# Substitutions in a nanobody against a bacterial haloacid dehalogenase

Target, a bacterial haloacid dehalogenase: MISKSVQFKNMGKKYKGLMVDLDDTLIKSQKMYDLATQHTALYVSKEYGIDSDDFFNVVNEKYKIISRTFPSTHTRHSRILVYRLALASLNIKYELSLLPKLEDMYWDYFLSHVQLYDGVIETFSILKKRGVKIAVVSDGDLSTRIRKVEAIGLIPYVDEVVASEEVIFEKPFSAIFTLALSRLGIEAHEAIMLGNNFKNDIRGAQLLGIRSGIFNPPFDANLIGQDMQSIIVPDFVINSYQDLLCEFGIKEKLLDKCP

Starting nanobody: QGQLVESGGGLVQPGGSLRLSCADAGDLIGGYSMAWYRQAPGKERELVARIRNGGGINYADFVKGRFTISRDNAKSTLYLQMNSLKPEDTAMYYCAREYYRYRSGSTVDYWGQGTRVTVSA

In silico complex, binder last:
Amino acid sequence: MISKSVQFKNMGKKYKGLMVDLDDTLIKSQKMYDLATQHTALYVSKEYGIDSDDFFNVVNEKYKIISRTFPSTHTRHSRILVYRLALASLNIKYELSLLPKLEDMYWDYFLSHVQLYDGVIETFSILKKRGVKIAVVSDGDLSTRIRKVEAIGLIPYVDEVVASEEVIFEKPFSAIFTLALSRLGIEAHEAIMLGNNFKNDIRGAQLLGIRSGIFNPPFDANLIGQDMQSIIVPDFVINSYQDLLCEFGIKEKLLDKCP
Amino acid sequence: QGQLVESGGGLVQPGGSLRLSCADAGDLIGGYSMAWYRQAPGKERELVARIRNGGGINYADFVKGRFTISRDNAKSTLYLQMNSLKPEDTAMYYCAREYYRYRSGSTVDYWGQGTRVTVSA
Repeated sequence: MISKSVQFKNMGKKYKGLMVDLDDTLIKSQKMYDLATQHTALYVSKEYGIDSDDFFNVVNEKYKIISRTFPSTHTRHSRILVYRLALASLNIKYELSLLPKLEDMYWDYFLSHVQLYDGVIETFSILKKRGVKIAVVSDGDLSTRIRKVEAIGLIPYVDEVVASEEVIFEKPFSAIFTLALSRLGIEAHEAIMLGNNFKNDIRGAQLLGIRSGIFNPPFDANLIGQDMQSIIVPDFVINSYQDLLCEFGIKEKLLDKCP
Repeated sequence: QGQLVESGGGLVQPGGSLRLSCADAGDLIGGYSMAWYRQAPGKERELVARIRNGGGINYADFVKGRFTISRDNAKSTLYLQMNSLKPEDTAMYYCAREYYRYRSGSTVDYWGQGTRVTVSA
């Protein structure tokens, strides 16, 4: 079997669009999921006498069940469905209005405390001044995705937010990527996808011919991902947002030479 | 618990500059979204500038590059550098701490006392 790699080191072409994942690419989401859940668990513990660690663990267990119940669709991320199952499994008697209250409490805490990765604003400002269009491409419901972008101050820099709610299946299925390309008014070879997930972001975009980079992979991890027996090789790796400018052929006074 | 206290206001000629400061006795500034608002007599309070807990900065359209919001977390102090001041910038200027509500966006949970800025010949 013979396989030829794409010759990317002679790519001097100008990219017109950035497609970028949201959670753990633009914003530091991993810790915030747990902290927001703990915030709701403390409330439920105080109001209903349930041990907060027990509620926390049940919520995480039910999240996995909801995720398996709605595979590859945005509903798998629904917090209100998770709280419904958690309260029922603990035999807590509650008014139905508690369900949207816990969901709101979860997101209030998350959105008030979530942090951007360093360099995002500076990098996006430069890209926008150079006419690069930017789309956030993220799995979940549209409203919460836009609220995340707003909460971190990215609204002035982002041209589009594309959520998997707008299509049938989440990344790595092609529809969300093709919708993003359509909204930016660009073709696949004119776009760069940046994400933190080899299967969802890198493989998903590469299958459409979109140049794709991995953000901040684990230091000791293999720089290639695996999906079953397939190897996933990103087109580039960045560990800071300033490195992204090099992929667009942009040099700034404060940057060293591009690698 | 803490209190936001503004300073640096005063009388200045058109084209002049002022630097407003907002000090926090109760550690209200570090790690929070902060904003400057203003209120001219007979008008509603309006956003001037916002600096979010993640570092994102927003300015009202009327600022047009004349003002710069910043903060020094080590000193627990918020700043508004105001350049090229115009008579229409005359207002009471307020420091504010904001909390993000899922259903309504940024909301103010602490107001400062205000500092007066007057721009006149």

Residues are numbered sequentially along each chain, not by an antibody scheme. All structures and binding effects described here were predicted by computation rather than measured.

The site was largely helical. In the nanobody's CDR3, Tyr100 and Tyr102 lay against target Leu111 and Arg147, while Arg101 and Arg103 formed salt bridges with an acidic patch comprising target Glu103, Asp104 and Asp108. CDR2 reached target Ser112 and the stretch from Glu150 to Gly153.

## Ser33 to Ile and Arg52 to Tyr

This pair was predicted to strengthen binding and became the current lead. In CDR2, Tyr52 gave up arginine's hydrogen bond to the backbone of target Glu150, but covered Ala151 as well as Ile152 and Gly153. In CDR1, Ile33 brushed target Ala151, whereas serine had made no lasting contact. A flat ring may suit this uncharged surface, although neither substitution was tested alone.

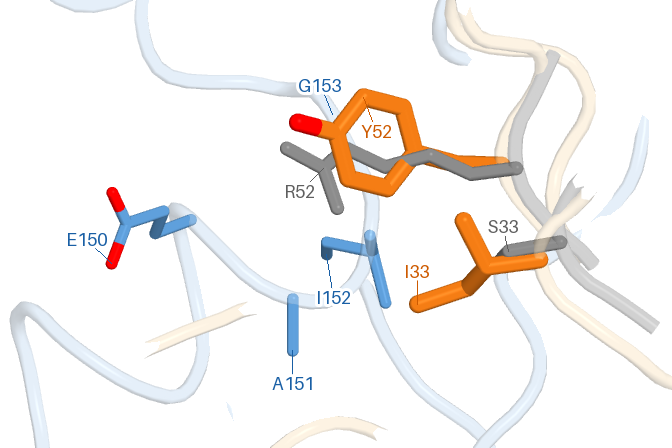
Arg52 to Tyr and Ser33 to Ile beside target Glu150 to Gly153, with old side chains gray, new ones orange and target residues blue. Each close-up shows one of several predicted models, with close polar atoms joined by dashes; the text counts only contacts that most of the models share.

## Tyr99 to Ile and Arg101 to Gly

Predicted binding was reduced, and these CDR3 substitutions were dropped. Gly101 could not maintain the salt bridge to target Asp108, and Ile99 only grazed target Ser112, where tyrosine had rested on both residues. Nanobody Tyr100 also lost its backbone hydrogen bond to target Ser112, suggesting a looser loop.

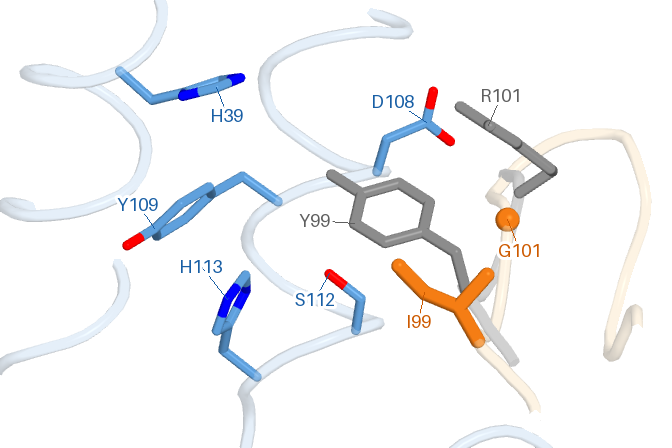
Tyr99 to Ile and Arg101 to Gly near target Asp108 and Ser112.

## Ser106 to Phe

The modelled interface improved, making this variant the current lead. Serine at this CDR3 position had no stable partner, whereas phenylalanine lay against target Glu150 and Ala151. The ring probably extended the buried surface beside nanobody Tyr52 and Tyr100.

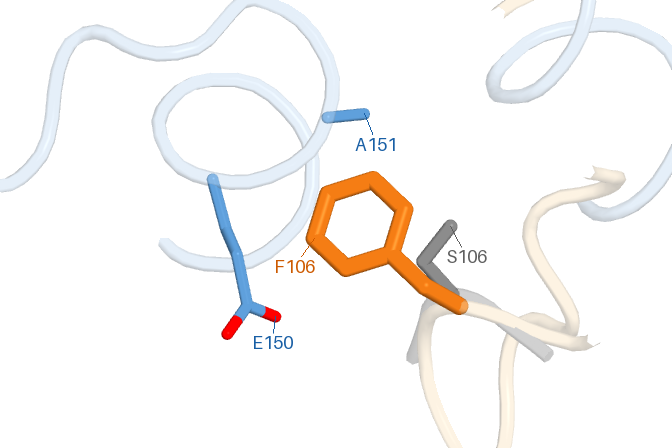
Ser106 to Phe beside target Glu150 and Ala151.

## Tyr52 to Asn, Gly56 to Val, Tyr100 to Asn and Phe106 to Asn

Predicted binding fell sharply, and the variant could not be placed reliably on the target. The aromatic rings around target Ala151 had become small polar amides, which plausibly dismantled that packing. Valine at CDR2 position 56, near target Ile121, may also have contributed.

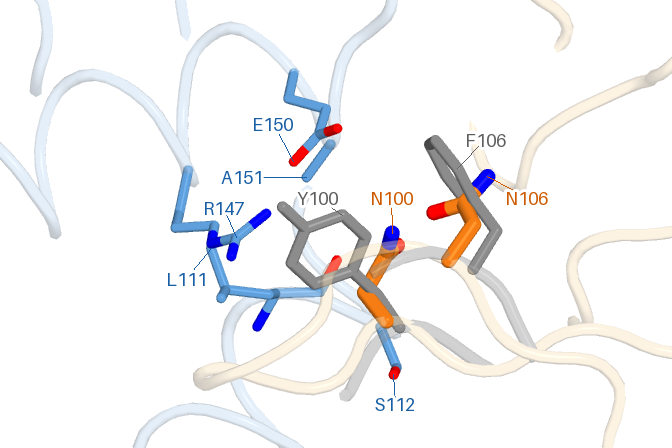
Tyr100 to Asn and Phe106 to Asn with target Leu111, Arg147, Glu150 and Ala151.

## Ile57 to Thr

This CDR2 substitution left predicted binding essentially unchanged and was not kept. Isoleucine had only skimmed target Ile121 and Tyr157, so losing those contacts apparently cost little.

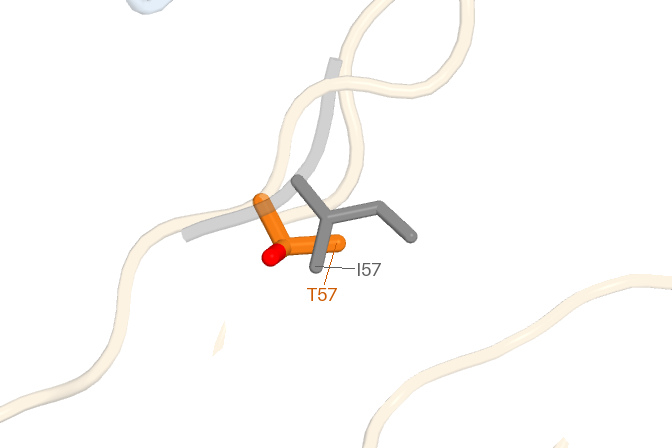
Ile57 to Thr, with no target residue close enough to be drawn.

## Tyr52 to Arg, Asn58 to Asp, Glu98 to Arg and Tyr99 to Ile

The modelled interface deteriorated greatly. Arg52 still met target Ile152 and Gly153 but no longer Ala151, and Ile99 lacked tyrosine's packing against target Asp108. Asp58 in CDR2 and Arg98 in CDR3 made no persistent contact. Losing the ring at position 52 was a possible cause, but the effects could not be separated.

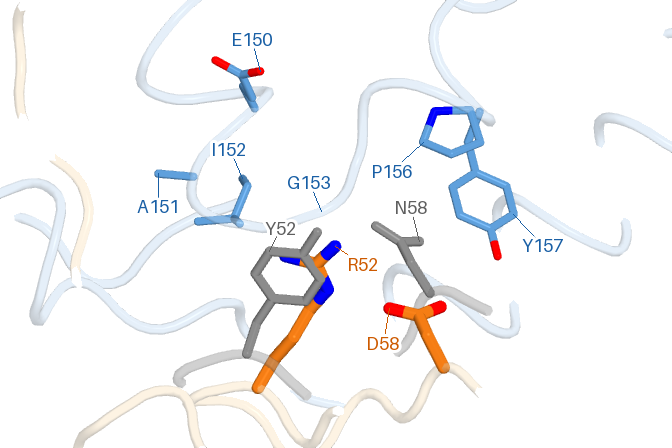
Tyr52 to Arg and Asn58 to Asp near target Ala151, Gly153 and Pro156.

## Asn58 to Asp

Alone, this substitution made little difference to predicted binding, and the current lead stood. Asparagine had lightly touched target Gly153, Pro156 and Tyr157, while aspartate brushed only Pro156. This peripheral position seemed to tolerate a negative charge.

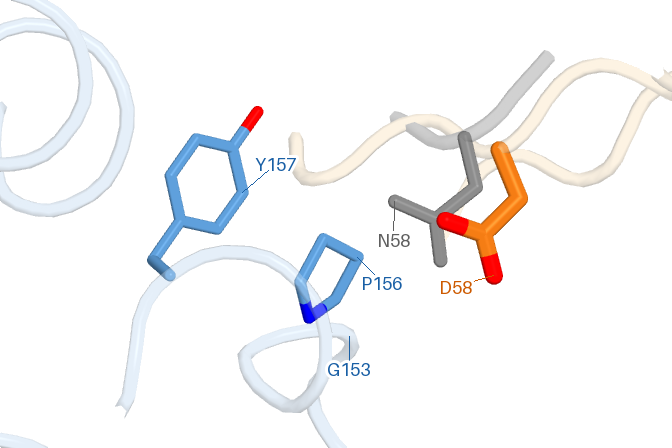
Asn58 to Asp near target Gly153, Pro156 and Tyr157.

## Tyr52 to Phe, Gly54 to Pro, Tyr100 to Arg and Ser104 to Thr

Together these were predicted to weaken binding severely. Arg100 replaced tyrosine's hydrogen bond to target Glu150 with a salt bridge, but brought a positive charge close to target Arg147, against which the ring had packed. Repulsion and lost packing may have outweighed the new pairing. In CDR2, Phe52 kept tyrosine's contacts and Pro54 settled against target Gln115 and Leu116, but neighbouring Asn53 lost its hydrogen bond to target Ser112. In CDR3, Thr104 lost serine's faint contact with target Arg147.

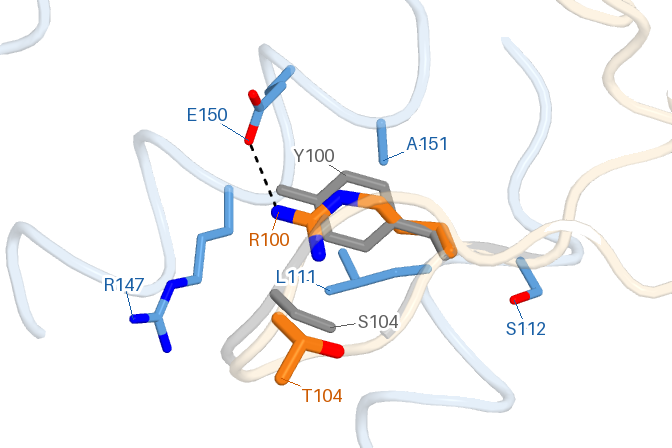
Tyr100 to Arg and Ser104 to Thr near target Leu111, Arg147 and Glu150.

## Gly54 to Glu and Tyr102 to Phe

Predicted binding stayed about level, and neither substitution was adopted. Phe102 lost the hydroxyl's hydrogen bond to target Thr144 but preserved the ring's packing and the backbone hydrogen bonds to target Asp108 and Arg147. Glu54 leaned on target Gln115 and Leu116, which glycine had scarcely reached. The hydroxyl appeared dispensable, unless the two effects cancelled.

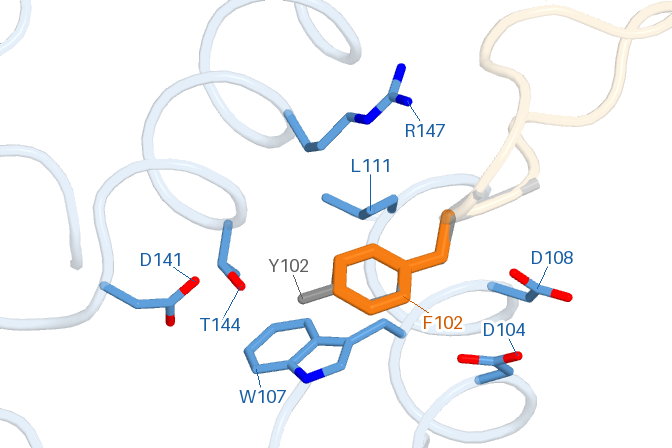
Tyr102 to Phe among target Trp107, Leu111, Thr144 and Arg147.

## Ile33 to Met, Tyr52 to Arg, Ile57 to Leu and Arg101 to Glu

This variant showed a large reduction in predicted binding. Glu101 removed the salt bridge to target Asp108 and put a negative charge beside the acidic patch. Arg52 hydrogen-bonded to the backbone of target Ala151 instead of packing against it, while Met33 and Leu57 shed marginal contacts. The charge reversal and the missing ring were both plausible causes.

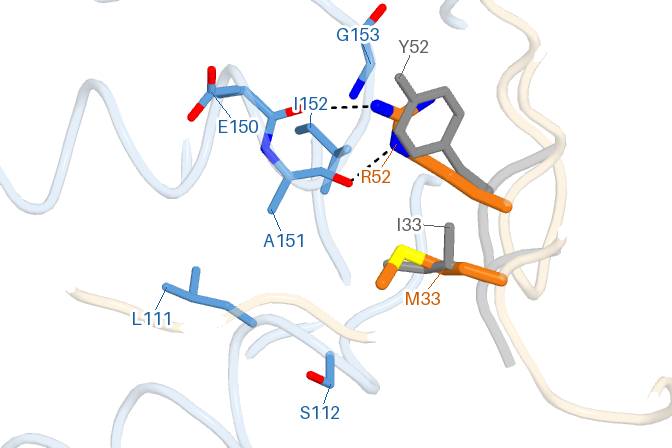
Tyr52 to Arg and Ile33 to Met near target Ser112, Ala151 and Ile152.

## Thr107 to Glu

No appreciable change in binding was predicted, so the current lead was retained. Neither side chain at this CDR3 position engaged the target consistently.

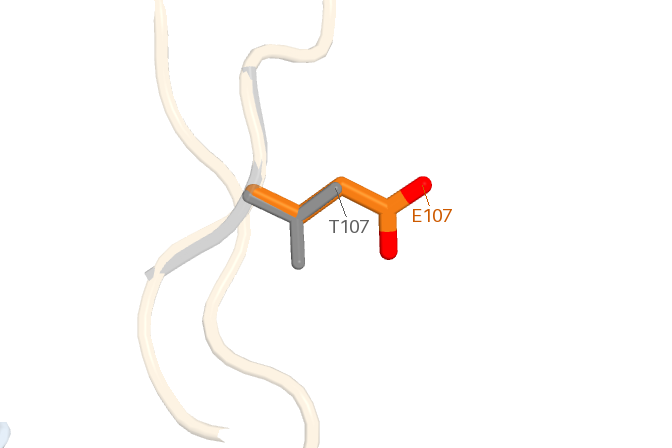
Thr107 to Glu, with no target residue near enough to be shown.

## Gly56 to Ala, Asn58 to Asp, Tyr99 to Ile and Thr107 to Glu

Predicted binding was improved, and all four substitutions entered the current lead. Ala56 nestled against target Ile121 and Gly153, where glycine had only grazed Ile121. Ile99 kept tyrosine's packing with target Ser112 but not Asp108. Asp58 and Glu107, each neutral alone, remained peripheral. The added methyl group at position 56 offered a reasonable explanation, though no variant isolated it. Ile99 had also appeared in two rejected variants, which shows why a group's outcome cannot be assigned to each member.

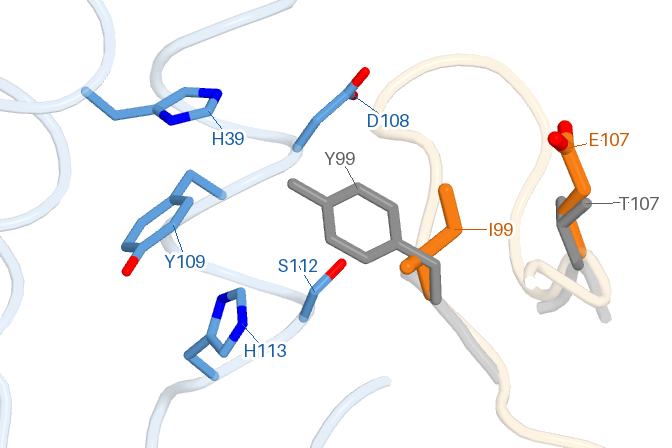
Tyr99 to Ile and Thr107 to Glu, with target Asp108, Ser112 and His113.

## Ile33 to Leu and Ala56 to Asp

The modelled interface deteriorated with this pair. Asp56 still met target Ile121 but lost Gly153 and sat near target Glu122, where the like charges probably repelled. Leu33 also gave up light contacts with target Leu111 and Ala151.

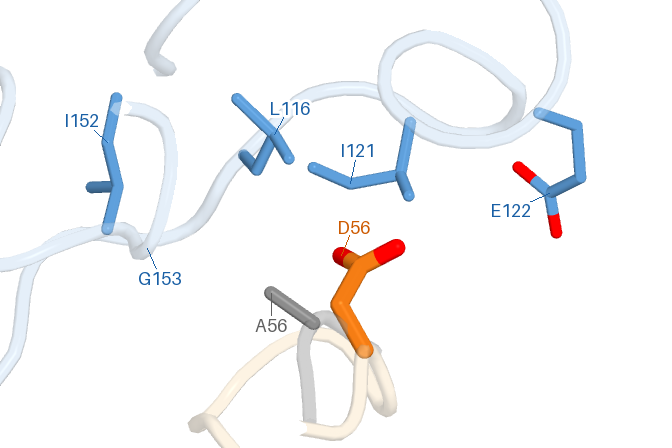
Ala56 to Asp near target Ile121, Glu122 and Gly153.

## Ala56 to Ile

Isoleucine was predicted to weaken binding, so alanine stayed. The larger side chain reached target Leu116 and Leu154 in addition to Ile121 and Gly153, so the contacts alone did not explain the loss. A bulky, branched residue may have strained the CDR2 loop.

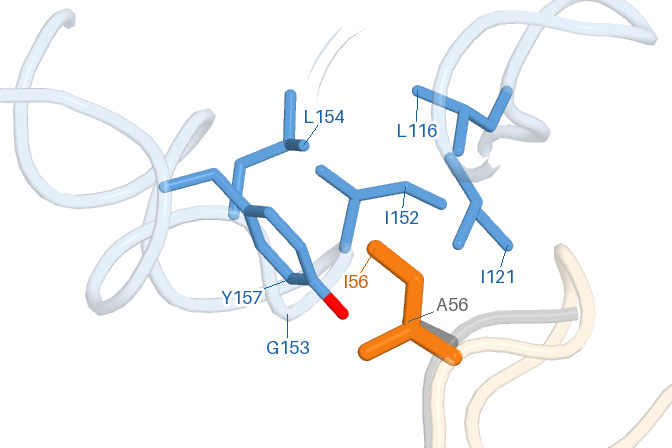
Ala56 to Ile among target Leu116, Ile121, Gly153 and Leu154.

## Tyr102 to Ile

Predicted binding was much the same, and tyrosine was retained. Ile102 lost contact with target Thr144 but still lay against Asp104, Trp107, Leu111 and Arg147, with its backbone hydrogen bonds intact. Together with the phenylalanine variant, this suggested that hydrophobic bulk and backbone placement mattered more here than the ring or hydroxyl.

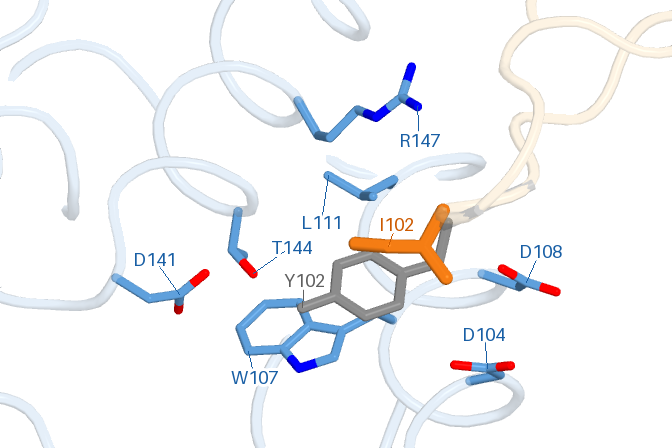
Tyr102 to Ile among target Asp104, Trp107, Leu111 and Arg147.

## Tyr52 to Phe, Ile99 to Val, Tyr100 to Asn and Tyr102 to Asp

This combination greatly reduced predicted binding and yielded no dependable model of the complex. The changes at positions 52 and 99 were conservative. More probably, the loss came from placing short polar residues where the CDR3 tyrosines had covered target Leu111 and Arg147, with Asp102 also adding negative charge near the acidic patch.

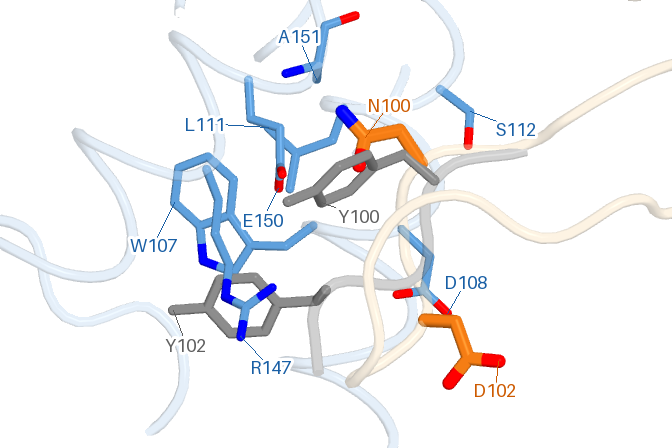
Tyr102 to Asp and Tyr100 to Asn, laid onto the earlier design's pose, with target Trp107, Asp108, Leu111 and Arg147.

## The final design and what the target favors

The best design carried Ile33, Tyr52, Ala56, Asp58, Ile99, Phe106 and Glu107. Its interface was modelled with confidence, and its predicted binding was greatly improved over the start.

Final nanobody: QGQLVESGGGLVQPGGSLRLSCADAGDLIGGYIMAWYRQAPGKERELVARIYNGGAIDYADFVKGRFTISRDNAKSTLYLQMNSLKPEDTAMYYCAREIYRYRSGFEVDYWGQGTRVTVSA

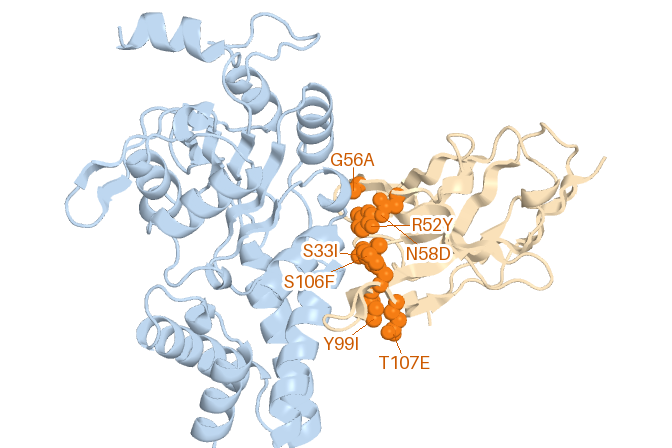
The final complex, with the target pale blue, the nanobody pale orange and side chains that differ from the start as orange spheres.

The predictions favor aromatic side chains at nanobody positions 52, 100 and 106, gathered around target Ala151. They favor a sizeable hydrophobic residue at position 102, against target Trp107 and Leu111, where tyrosine, phenylalanine and isoleucine all served. Nanobody Arg101 and Arg103 complement the acidic patch, although Arg103 was never varied. Position 56 appears to suit a small residue such as alanine, while positions 57, 58 and 107 tolerated the polar replacements tried.

The predictions argue against isoleucine at position 56. On the less direct evidence of combined substitutions, they also discourage arginine at 52 or 100, small polar residues in place of the aromatic cluster, and acidic residues facing target Asp108 or Glu122.